How does a protein get a grip on a surface that mixes positive charge, exposed aromatic rings and bare backbone? That was the problem at this site on archaeal ribonuclease P protein component 4, where helices bearing arginines, a tryptophan and a phenylalanine lay beside loops rich in small residues.

The target had this sequence: MRKKQKDWAKDMAFQRIERLFELADQEFETHPGRSNRYVWLARRIGMRYRVRIPQELKEKMCKHCHAYLVQGVTARTRLRGDYITTTCLACGEHIRRPY

The starting binder was this nanobody: EVQLVESGGGLVQPGGSLRLSCAASGRGPPLLTMAWYRQAPGKGRELVAGINTRGDTIYADSVKGRFTISRDNAKNTLYLQMNSLRPEDTAVYYCAADLYLDVERLLNPNYEIDYWGQGTLVTVSS

Computed backbone of the complex, before any changes:
């Protein structure tokens, strides 16, 4: 019973995280501050229920300041040798990953 | 939720100086942009200055060269140094905070600011 409730709670938390990232995308053009609020909340939900945010969604949030990343607007991505560098334009920090 | 509390207002003679402070407290998303607005009696609220976490600033033409906005990102504290004060600077000064980084959006009077302080009165008079 308690194990089934924990699994259900994590499933609900994961669905809320996905919905928040969907809302962040939908609201960004007109209310970009709300997008930042949504991904901030998604991060807190993941921490509270110990649910990992999928890599695809994590790449849409700055690891340093937790702002919503939109390529060409709040993020800049460049190919640099053997890796990809994404710069968060809200805080100026860089995120590198191999390709 | 985030709360903004202004301080440093008061009575000052023309040509004098004041320094306003705004402390942000409470739990919430990062305050990427902070600003000062002011409202004189019988007038609408107007932008004075804004600053984001990157240090980009914007100033109203009427205060440029006399006022300096700054912030301490670690303490989430906003400052306004007001020099060469004039009687027309008399107003209630409001601290404002926004969840987006673009200071140029503050120039749009229809732009919705996320958080407001309660205001501090500045009176410039003999």
């Amino acid at each position: 019973m308690r194990k089934k409730q924990k699994d259900w709670a994590k499933d609900m938390a994961f669905q809320r995280i996905e919905r928040l990232f969907e809302l962040a995308d939908q609201e960004f053009e007109t209310h970009p501050g709300r997008s930042n609020r949504y991904v901030w909340l998604a991060r807190r939900i993941g921490m509270r229920y110990r649910v990992r945010i999928p890599q695809e969604l994590k790449e849409k949030m700055c690891k340093h300041c937790h702002a919503y990343l939109v390529q060409g607007v709040t993020a800049r991505t460049r190919l640099r040798g053997d890796y990809i560098t994404t710069t968060c334009l809200a805080c100026g920090e860089h995120i590198r990953r191999p390709y | 939720e985030v709360q903004l509390v202004e301080s440093g207002g008061g009575l000052v003679q023309p040509g004098g100086s004041l320094r306003l402070s705004c402390a942000a407290s409470g739990r919430g998303p990062p305050l990427l942009t902070m600003a000062w607005y002011r409202q004189a009696p019988g007038k609408g609220r107007e932008l004075v200055a804004g600053i984001n976490t990157r240090g980009d600033t914007i100033y109203a033409d009427s205060v440029k060269g006399r006022f300096t906005i700054s912030r301490d990102n670690a303490k989430n504290t906003l400052y306004l140094q007001m020099n060469s004060l004039r009687p027309e600077d008399t107003a209630v000064y409001y601290c404002a905070a926004d969840l987006y980084l673009d200071v140029e959006r503050l120039l749009n009077p229809n732009y919705e600011i996320d958080y407001w302080g309660q205001g501090t009165l500045v009176t410039v008079s003999s």

Every structure and every effect on binding here came from computation, not experiment. Residues are numbered sequentially along each chain, without an antibody numbering scheme. A script chose the replacements, and each design was compared with the best so far, which I will call the reference.

We began with G28E and E104R. In the binder's CDR1, Gly28 grazed target Trp40, while Glu104 in CDR3 had no steady partner. The result was a large predicted loss, and the binder could not be placed reliably. Perhaps the loop needed glycine's backbone freedom, though either charge change could have mattered.

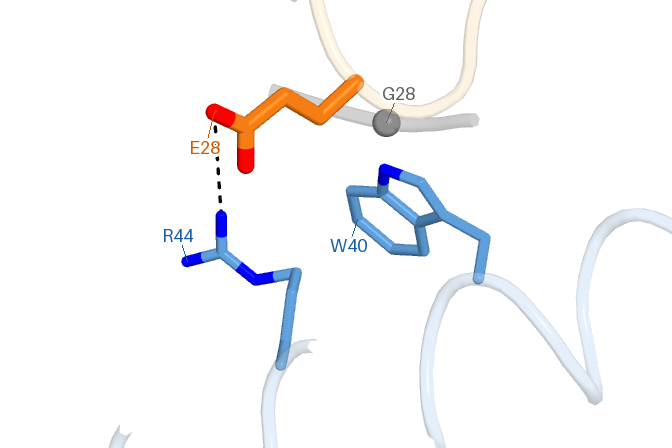
G28E is shown near target Trp40 and Arg44, with the old residue gray, the new one orange and the target blue. Only one of the repeated predictions is pictured each time, with dashes for its possible hydrogen bonds; the description keeps to bonds found in a majority of the models.

The next design paired G28L, again beside target Trp40, with D114Y in CDR3, where the aspartate had brushed target Arg37. The modelled interaction got much weaker, with no trustworthy arrangement of the two proteins. Added bulk and the removal of an acid near arginine were both plausible causes.

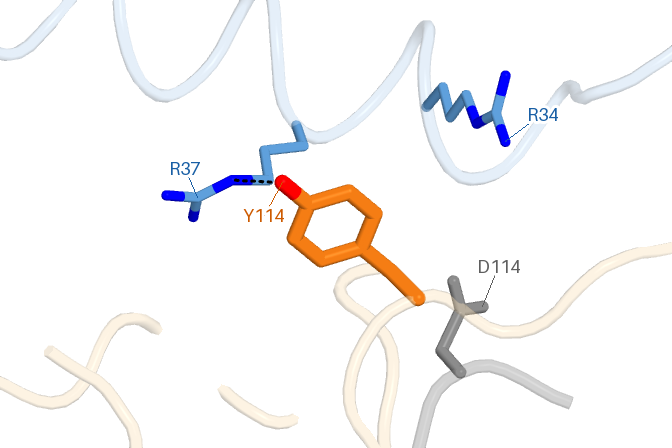
D114Y is shown with target Arg34 and Arg37.

Then G28E, by target Trp40, came with T53S in CDR2, whose threonine had hydrogen-bonded to the backbone of target Ala90. A large predicted loss followed, leaving the complex uncertain. Serine keeps a hydroxyl, so suspicion fell more on the glycine replacement.

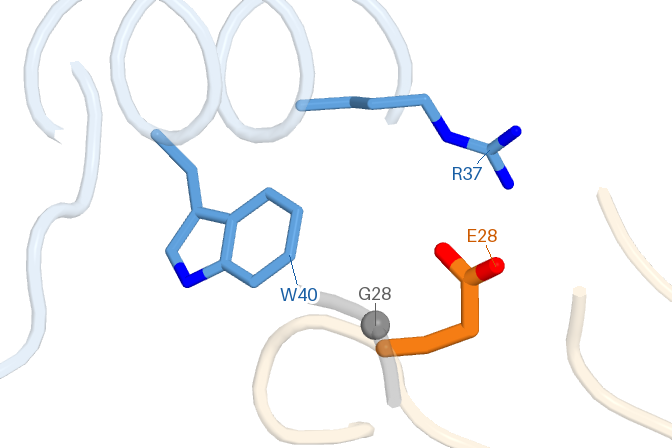
G28E appears beside target Arg37 and Trp40.

Y100L and Y115G both changed CDR3. Binder Tyr100 had rested against target Phe28, Pro32 and Thr74, and binder Tyr115 had hydrogen-bonded to target Arg37. Predicted binding fell sharply, and no dependable pose emerged. Leucine lacks a flat ring and glycine has no side chain, so both contacts may have suffered.

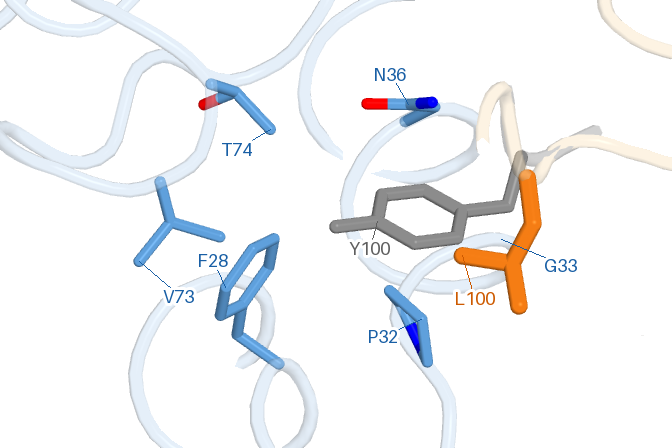
Y100L is laid onto the reference pose, near target Phe28, Pro32 and Thr74.

Another design combined R54K and Y115M. Arg54 in CDR2 had donated a hydrogen bond to the backbone of target Leu89, while the tyrosine had bonded to target Arg37. This brought a large predicted loss and no clear binding geometry. Lysine's shorter reach or methionine's lack of a hydroxyl could have been responsible.

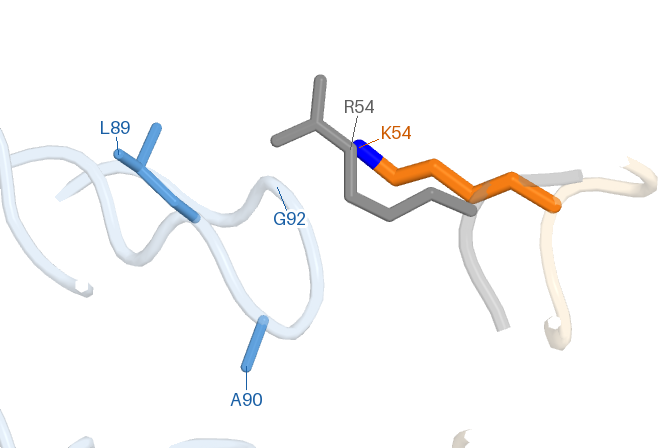
R54K is shown with target Leu89, Ala90 and Gly92.

G28V and Y100N replaced the glycine near target Trp40 and the ring against target Phe28, Pro32 and Thr74. The modelled interaction weakened greatly, and the binder's placement became doubtful. Branched valine may have constrained CDR1, and small, polar asparagine probably covered the tyrosine's patch poorly.

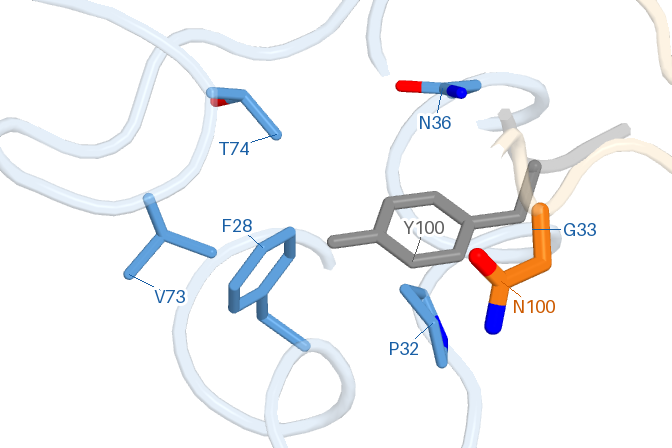
Y100N is overlaid on the reference pose beside target Phe28, Pro32 and Thr74.

What about R54N with Y100F? The arginine had reached the backbone of target Leu89, and the tyrosine had covered the patch around target Pro32. The predicted loss was large, with no reliable complex to inspect. Keeping the ring was insufficient in this pairing, but I could not separate the missing hydroxyl from the shortened CDR2 side chain.

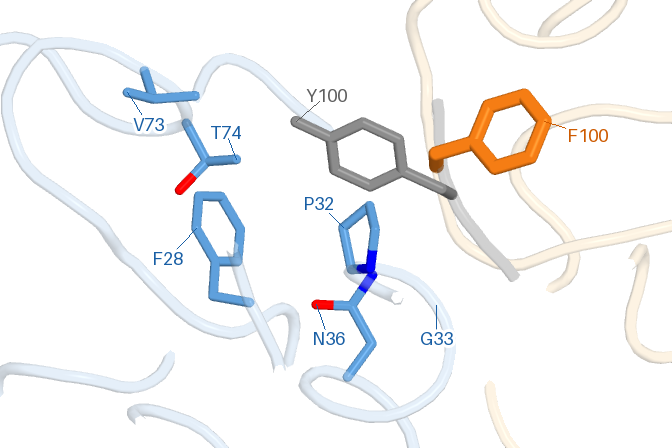
Y100F appears among target Phe28, Pro32, Asn36 and Thr74.

Next came L32S and L99K. Leu32 in CDR1 had lightly touched target Asn36 and Ala90. Leu99 in CDR3 had lain against target Gly33 and Arg37, its backbone hydrogen-bonded to target Asn36. The modelled interaction became far weaker and its geometry unresolved. Lysine may have been repelled by the arginine, while serine offered less nonpolar surface.

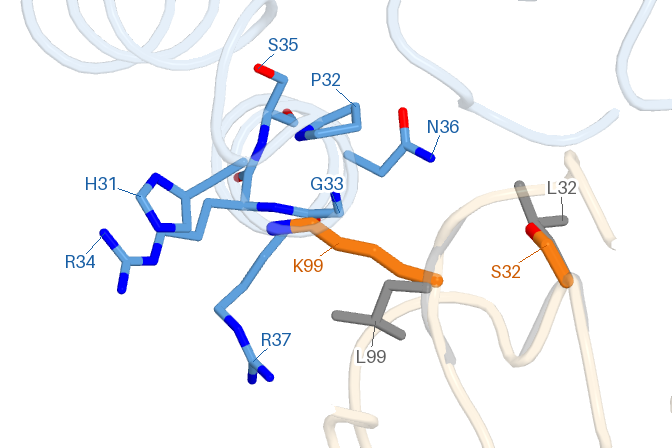
L99K and L32S are laid onto the reference pose near target Gly33, Asn36 and Arg37.

L99I and L101F altered that same leucine over target Gly33 and Arg37, along with a CDR3 leucine that had touched target Ala90. There was a large predicted loss, and no convincing pose. Both side chains stayed hydrophobic, which suggested a problem of shape at one position or both.

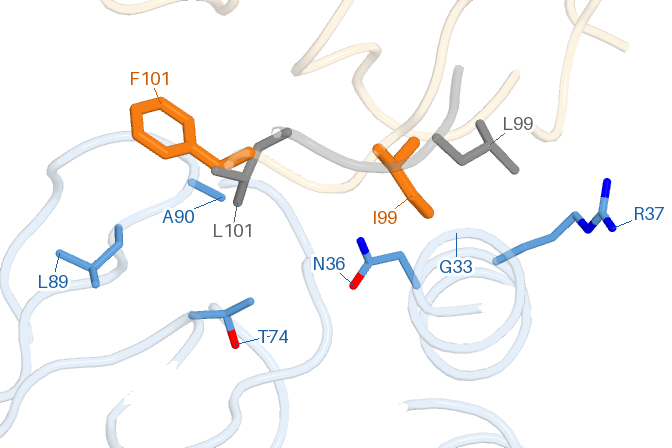
L99I and L101F are shown with target Gly33, Arg37, Leu89 and Ala90.

L32F and T33A changed neighbours in CDR1. The leucine had only skimmed target Asn36 and Ala90, and the threonine had made no lasting contact. This gave a predicted gain. Binder Phe32 settled against target Asn36, Cys65, Ala67 and Ala90, while binder Ala33 found no steady partner. The ring probably filled space that leucine had left open, although it was never tested alone. Both replacements entered the reference.

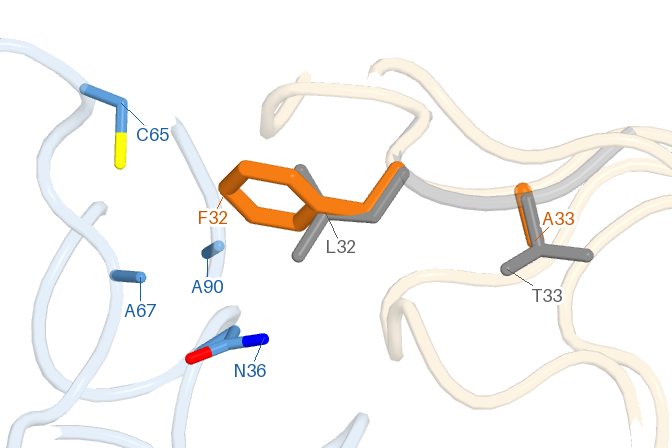
L32F and T33A are shown with target Asn36, Cys65, Ala67 and Ala90.

On that background came P29K and Y100N. Pro29 in CDR1 had leaned on target Arg37 and Trp40, and the tyrosine on target Phe28, Pro32 and Thr74. The modelled interaction got much weaker, with no credible placement. Besides giving up the aromatic ring, this design put a positive charge near arginine, which may have added to the cost.

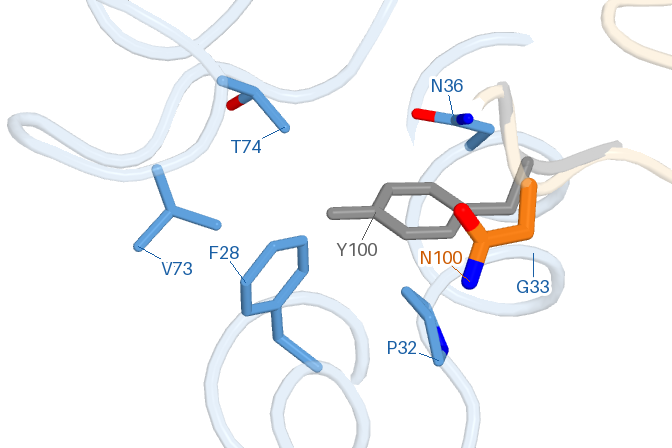
Y100N is superimposed on the reference pose by target Phe28, Pro32 and Thr74.

G28A and P29T changed the glycine bordering target Trp40 and the proline against target Arg37 and Trp40. A large predicted loss resulted, and the new contacts could not be established. Even these modest side chains may have altered the turn of CDR1.

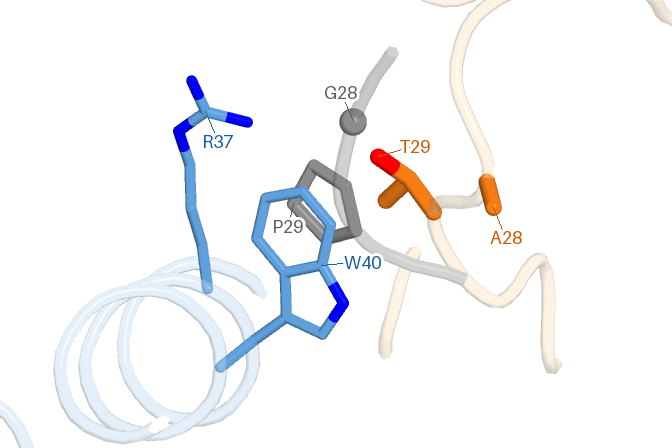
P29T and G28A appear beside target Arg37 and Trp40.

L101H and L107R both lay in CDR3, where Leu101 had contacted target Ala90 and Leu107 had no consistent partner. The modelled interaction got stronger. Binder His101 reached target Thr74, Leu89 and Ala90, while binder Arg107 made no steady contact. Elsewhere, binder Arg54 gained packing against target Cys91, and binder Arg27 lost its packing against target Arg44. A compact, polar ring plausibly suited this partly polar patch, though the accompanying arginine could have helped indirectly. The reference now carried both replacements as well.

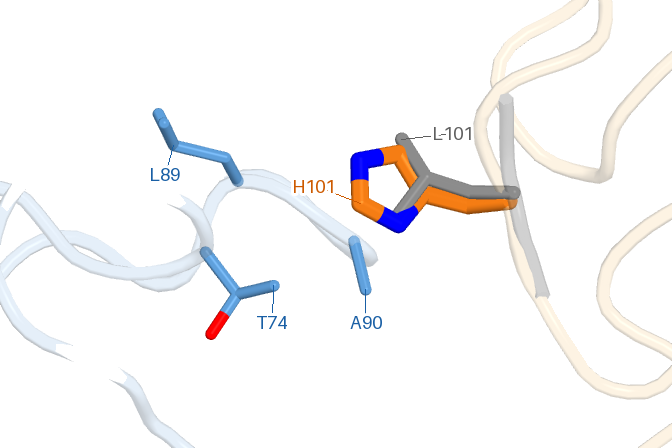
L101H is shown with target Thr74, Leu89 and Ala90.

G28V and R54K followed. The glycine still grazed target Trp40, and the arginine bonded to the backbone of target Leu89 while lying along Ala90 and Cys91. The predicted loss was large. The valine had no stable contact, and the lysine merely brushed target Leu89 and Ala90. Target Arg37 also lost its packing with binder Pro29 and a salt bridge that binder Asp114 had formed in the reference, suggesting a wider disturbance.

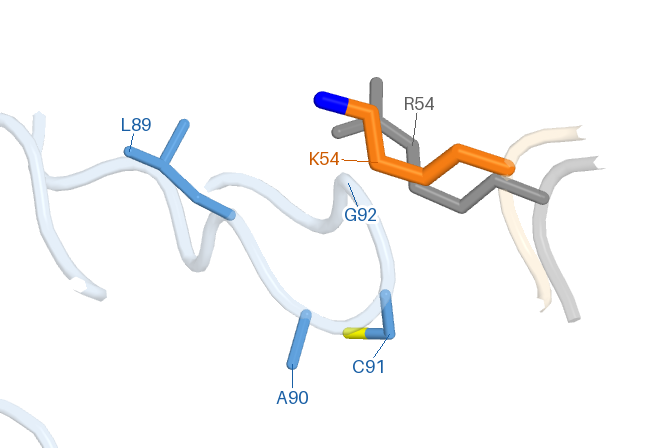
R54K appears with target Leu89, Ala90, Cys91 and Gly92.

G28L and D114K replaced the glycine by target Trp40 and the aspartate paired with target Arg37. The modelled interaction weakened severely, leaving no well-defined complex. Charge repulsion was a reasonable suspect, but so was the glycine replacement.

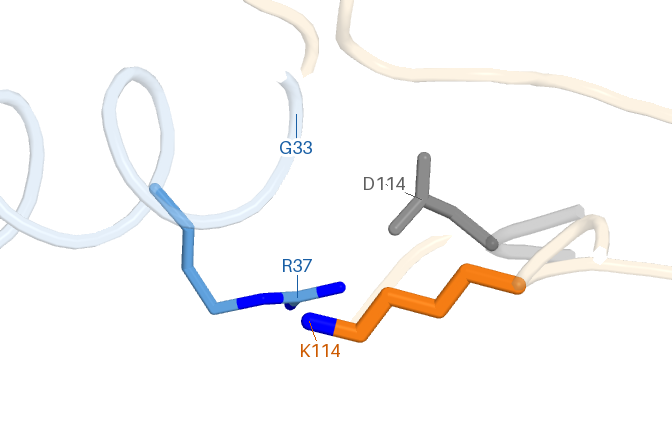
D114K is laid onto the reference pose near target Gly33 and Arg37.

Then we had T53S and R105K. By now binder Thr53 only skimmed target Ala90, while Arg105 in CDR3 rested on target Pro32. Predicted binding was essentially unchanged, and the reference stayed. Serine kept the light touch, lysine had no steady contact, and binder Arg27 gained packing against target Trp40. Neither original side chain seemed essential here.

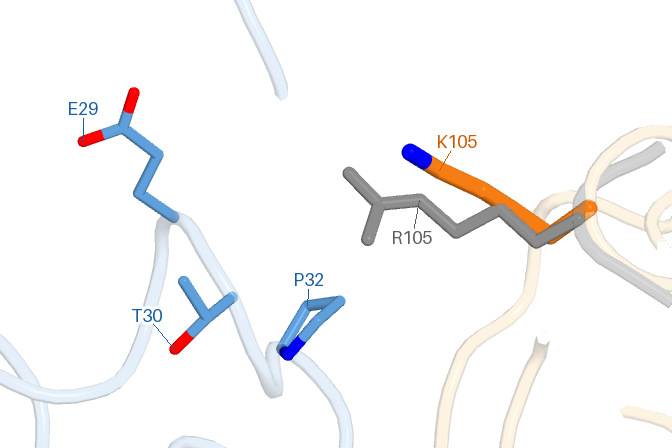
R105K is shown with target Glu29, Thr30 and Pro32.

Y100M and E112T changed the ring on target Phe28, Pro32 and Thr74 and a CDR3 glutamate salt-bridged to target Arg34. They produced a large predicted loss. Methionine still touched target Pro32 and Thr74 but missed Phe28, and threonine made no lasting contact. Reduced packing, the missing charge pair or both could have explained it.

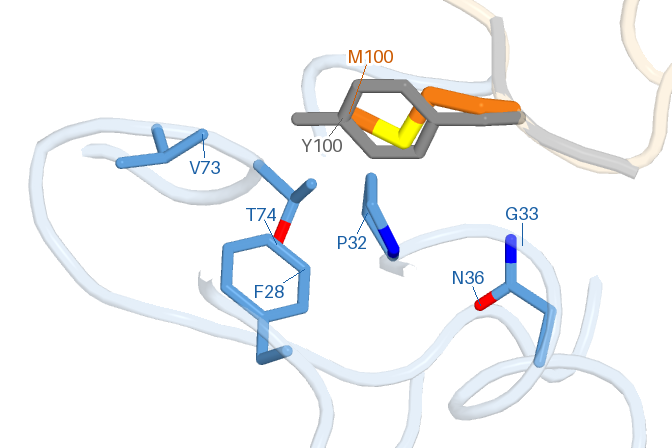
Y100M appears among target Phe28, Pro32 and Thr74.

G28A and P30A both faced target Trp40, which the glycine had brushed and CDR1's Pro30 had pressed against. The modelled interaction got far weaker, and no pose could be trusted. Proline both stiffens a loop and sits well on aromatic rings, so shape and packing may have suffered together.

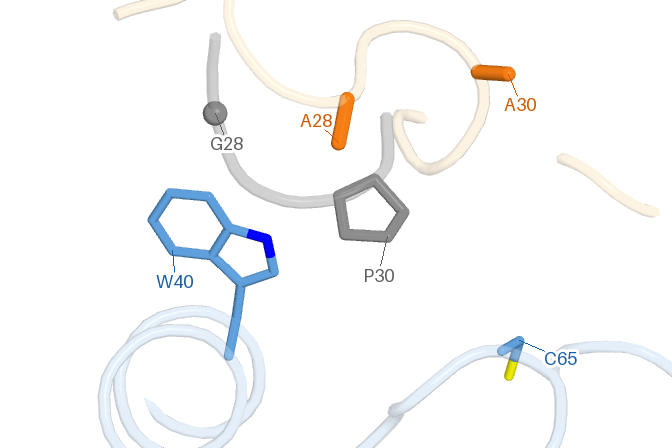
P30A and G28A are overlaid on the reference pose with target Trp40 and Cys65.

P29A and D114F replaced the proline against target Arg37 and Trp40 and the aspartate salt-bridged to that arginine. The modelled interaction held about level, so the reference was kept. Alanine retained contact with target Trp40, and phenylalanine lay against target Gly33 and Arg34. New packing may have offset the lost salt bridge. This tolerance also pointed toward the accompanying replacements in earlier losses involving these positions.

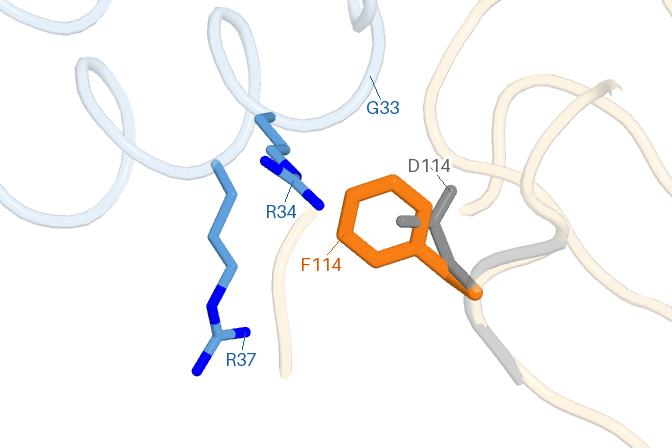
D114F is shown with target Gly33, Arg34 and Arg37.

The best design therefore carried L32F, T33A, L101H and L107R, with a confidently modelled interface and a large predicted gain over the start.

Its sequence was: EVQLVESGGGLVQPGGSLRLSCAASGRGPPLFAMAWYRQAPGKGRELVAGINTRGDTIYADSVKGRFTISRDNAKNTLYLQMNSLRPEDTAVYYCAADLYHDVERLRNPNYEIDYWGQGTLVTVSS

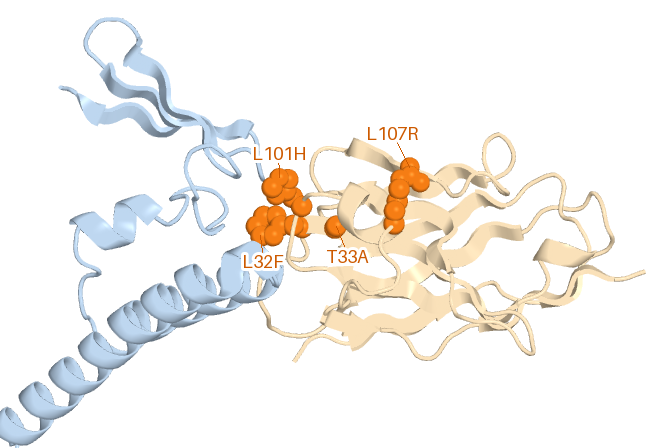
The whole final complex is shown with the target pale blue, the binder pale orange and the side chains from L32F, T33A, L101H and L107R as orange spheres.

So what did this target want? The predictions favored rings spread across the site: binder Phe32 against target Asn36, Cys65, Ala67 and Ala90, binder Tyr100 over target Phe28, Pro32 and Thr74, and binder His101 by target Thr74, Leu89 and Ala90. They favored keeping binder Leu99 against the helix and a long hydrogen-bond donor, binder Arg54, at the backbone of target Leu89. The target's Arg34 was met by acidic binder Glu112, and its Arg37 by binder Asp114 and Tyr115, although phenylalanine was tolerated in place of the aspartate. Beside target Trp40, they favored binder Gly28 and Pro30.

As for what to avoid, every design that replaced binder Gly28 or Tyr100 suffered a large predicted loss, as did the fewer designs that changed binder Arg54, Leu99 or Tyr115. Replacements always came in pairs, so those assignments remained inferences. Still, the predictions argued against adding even a small side chain at a glycine that hardly touched the target.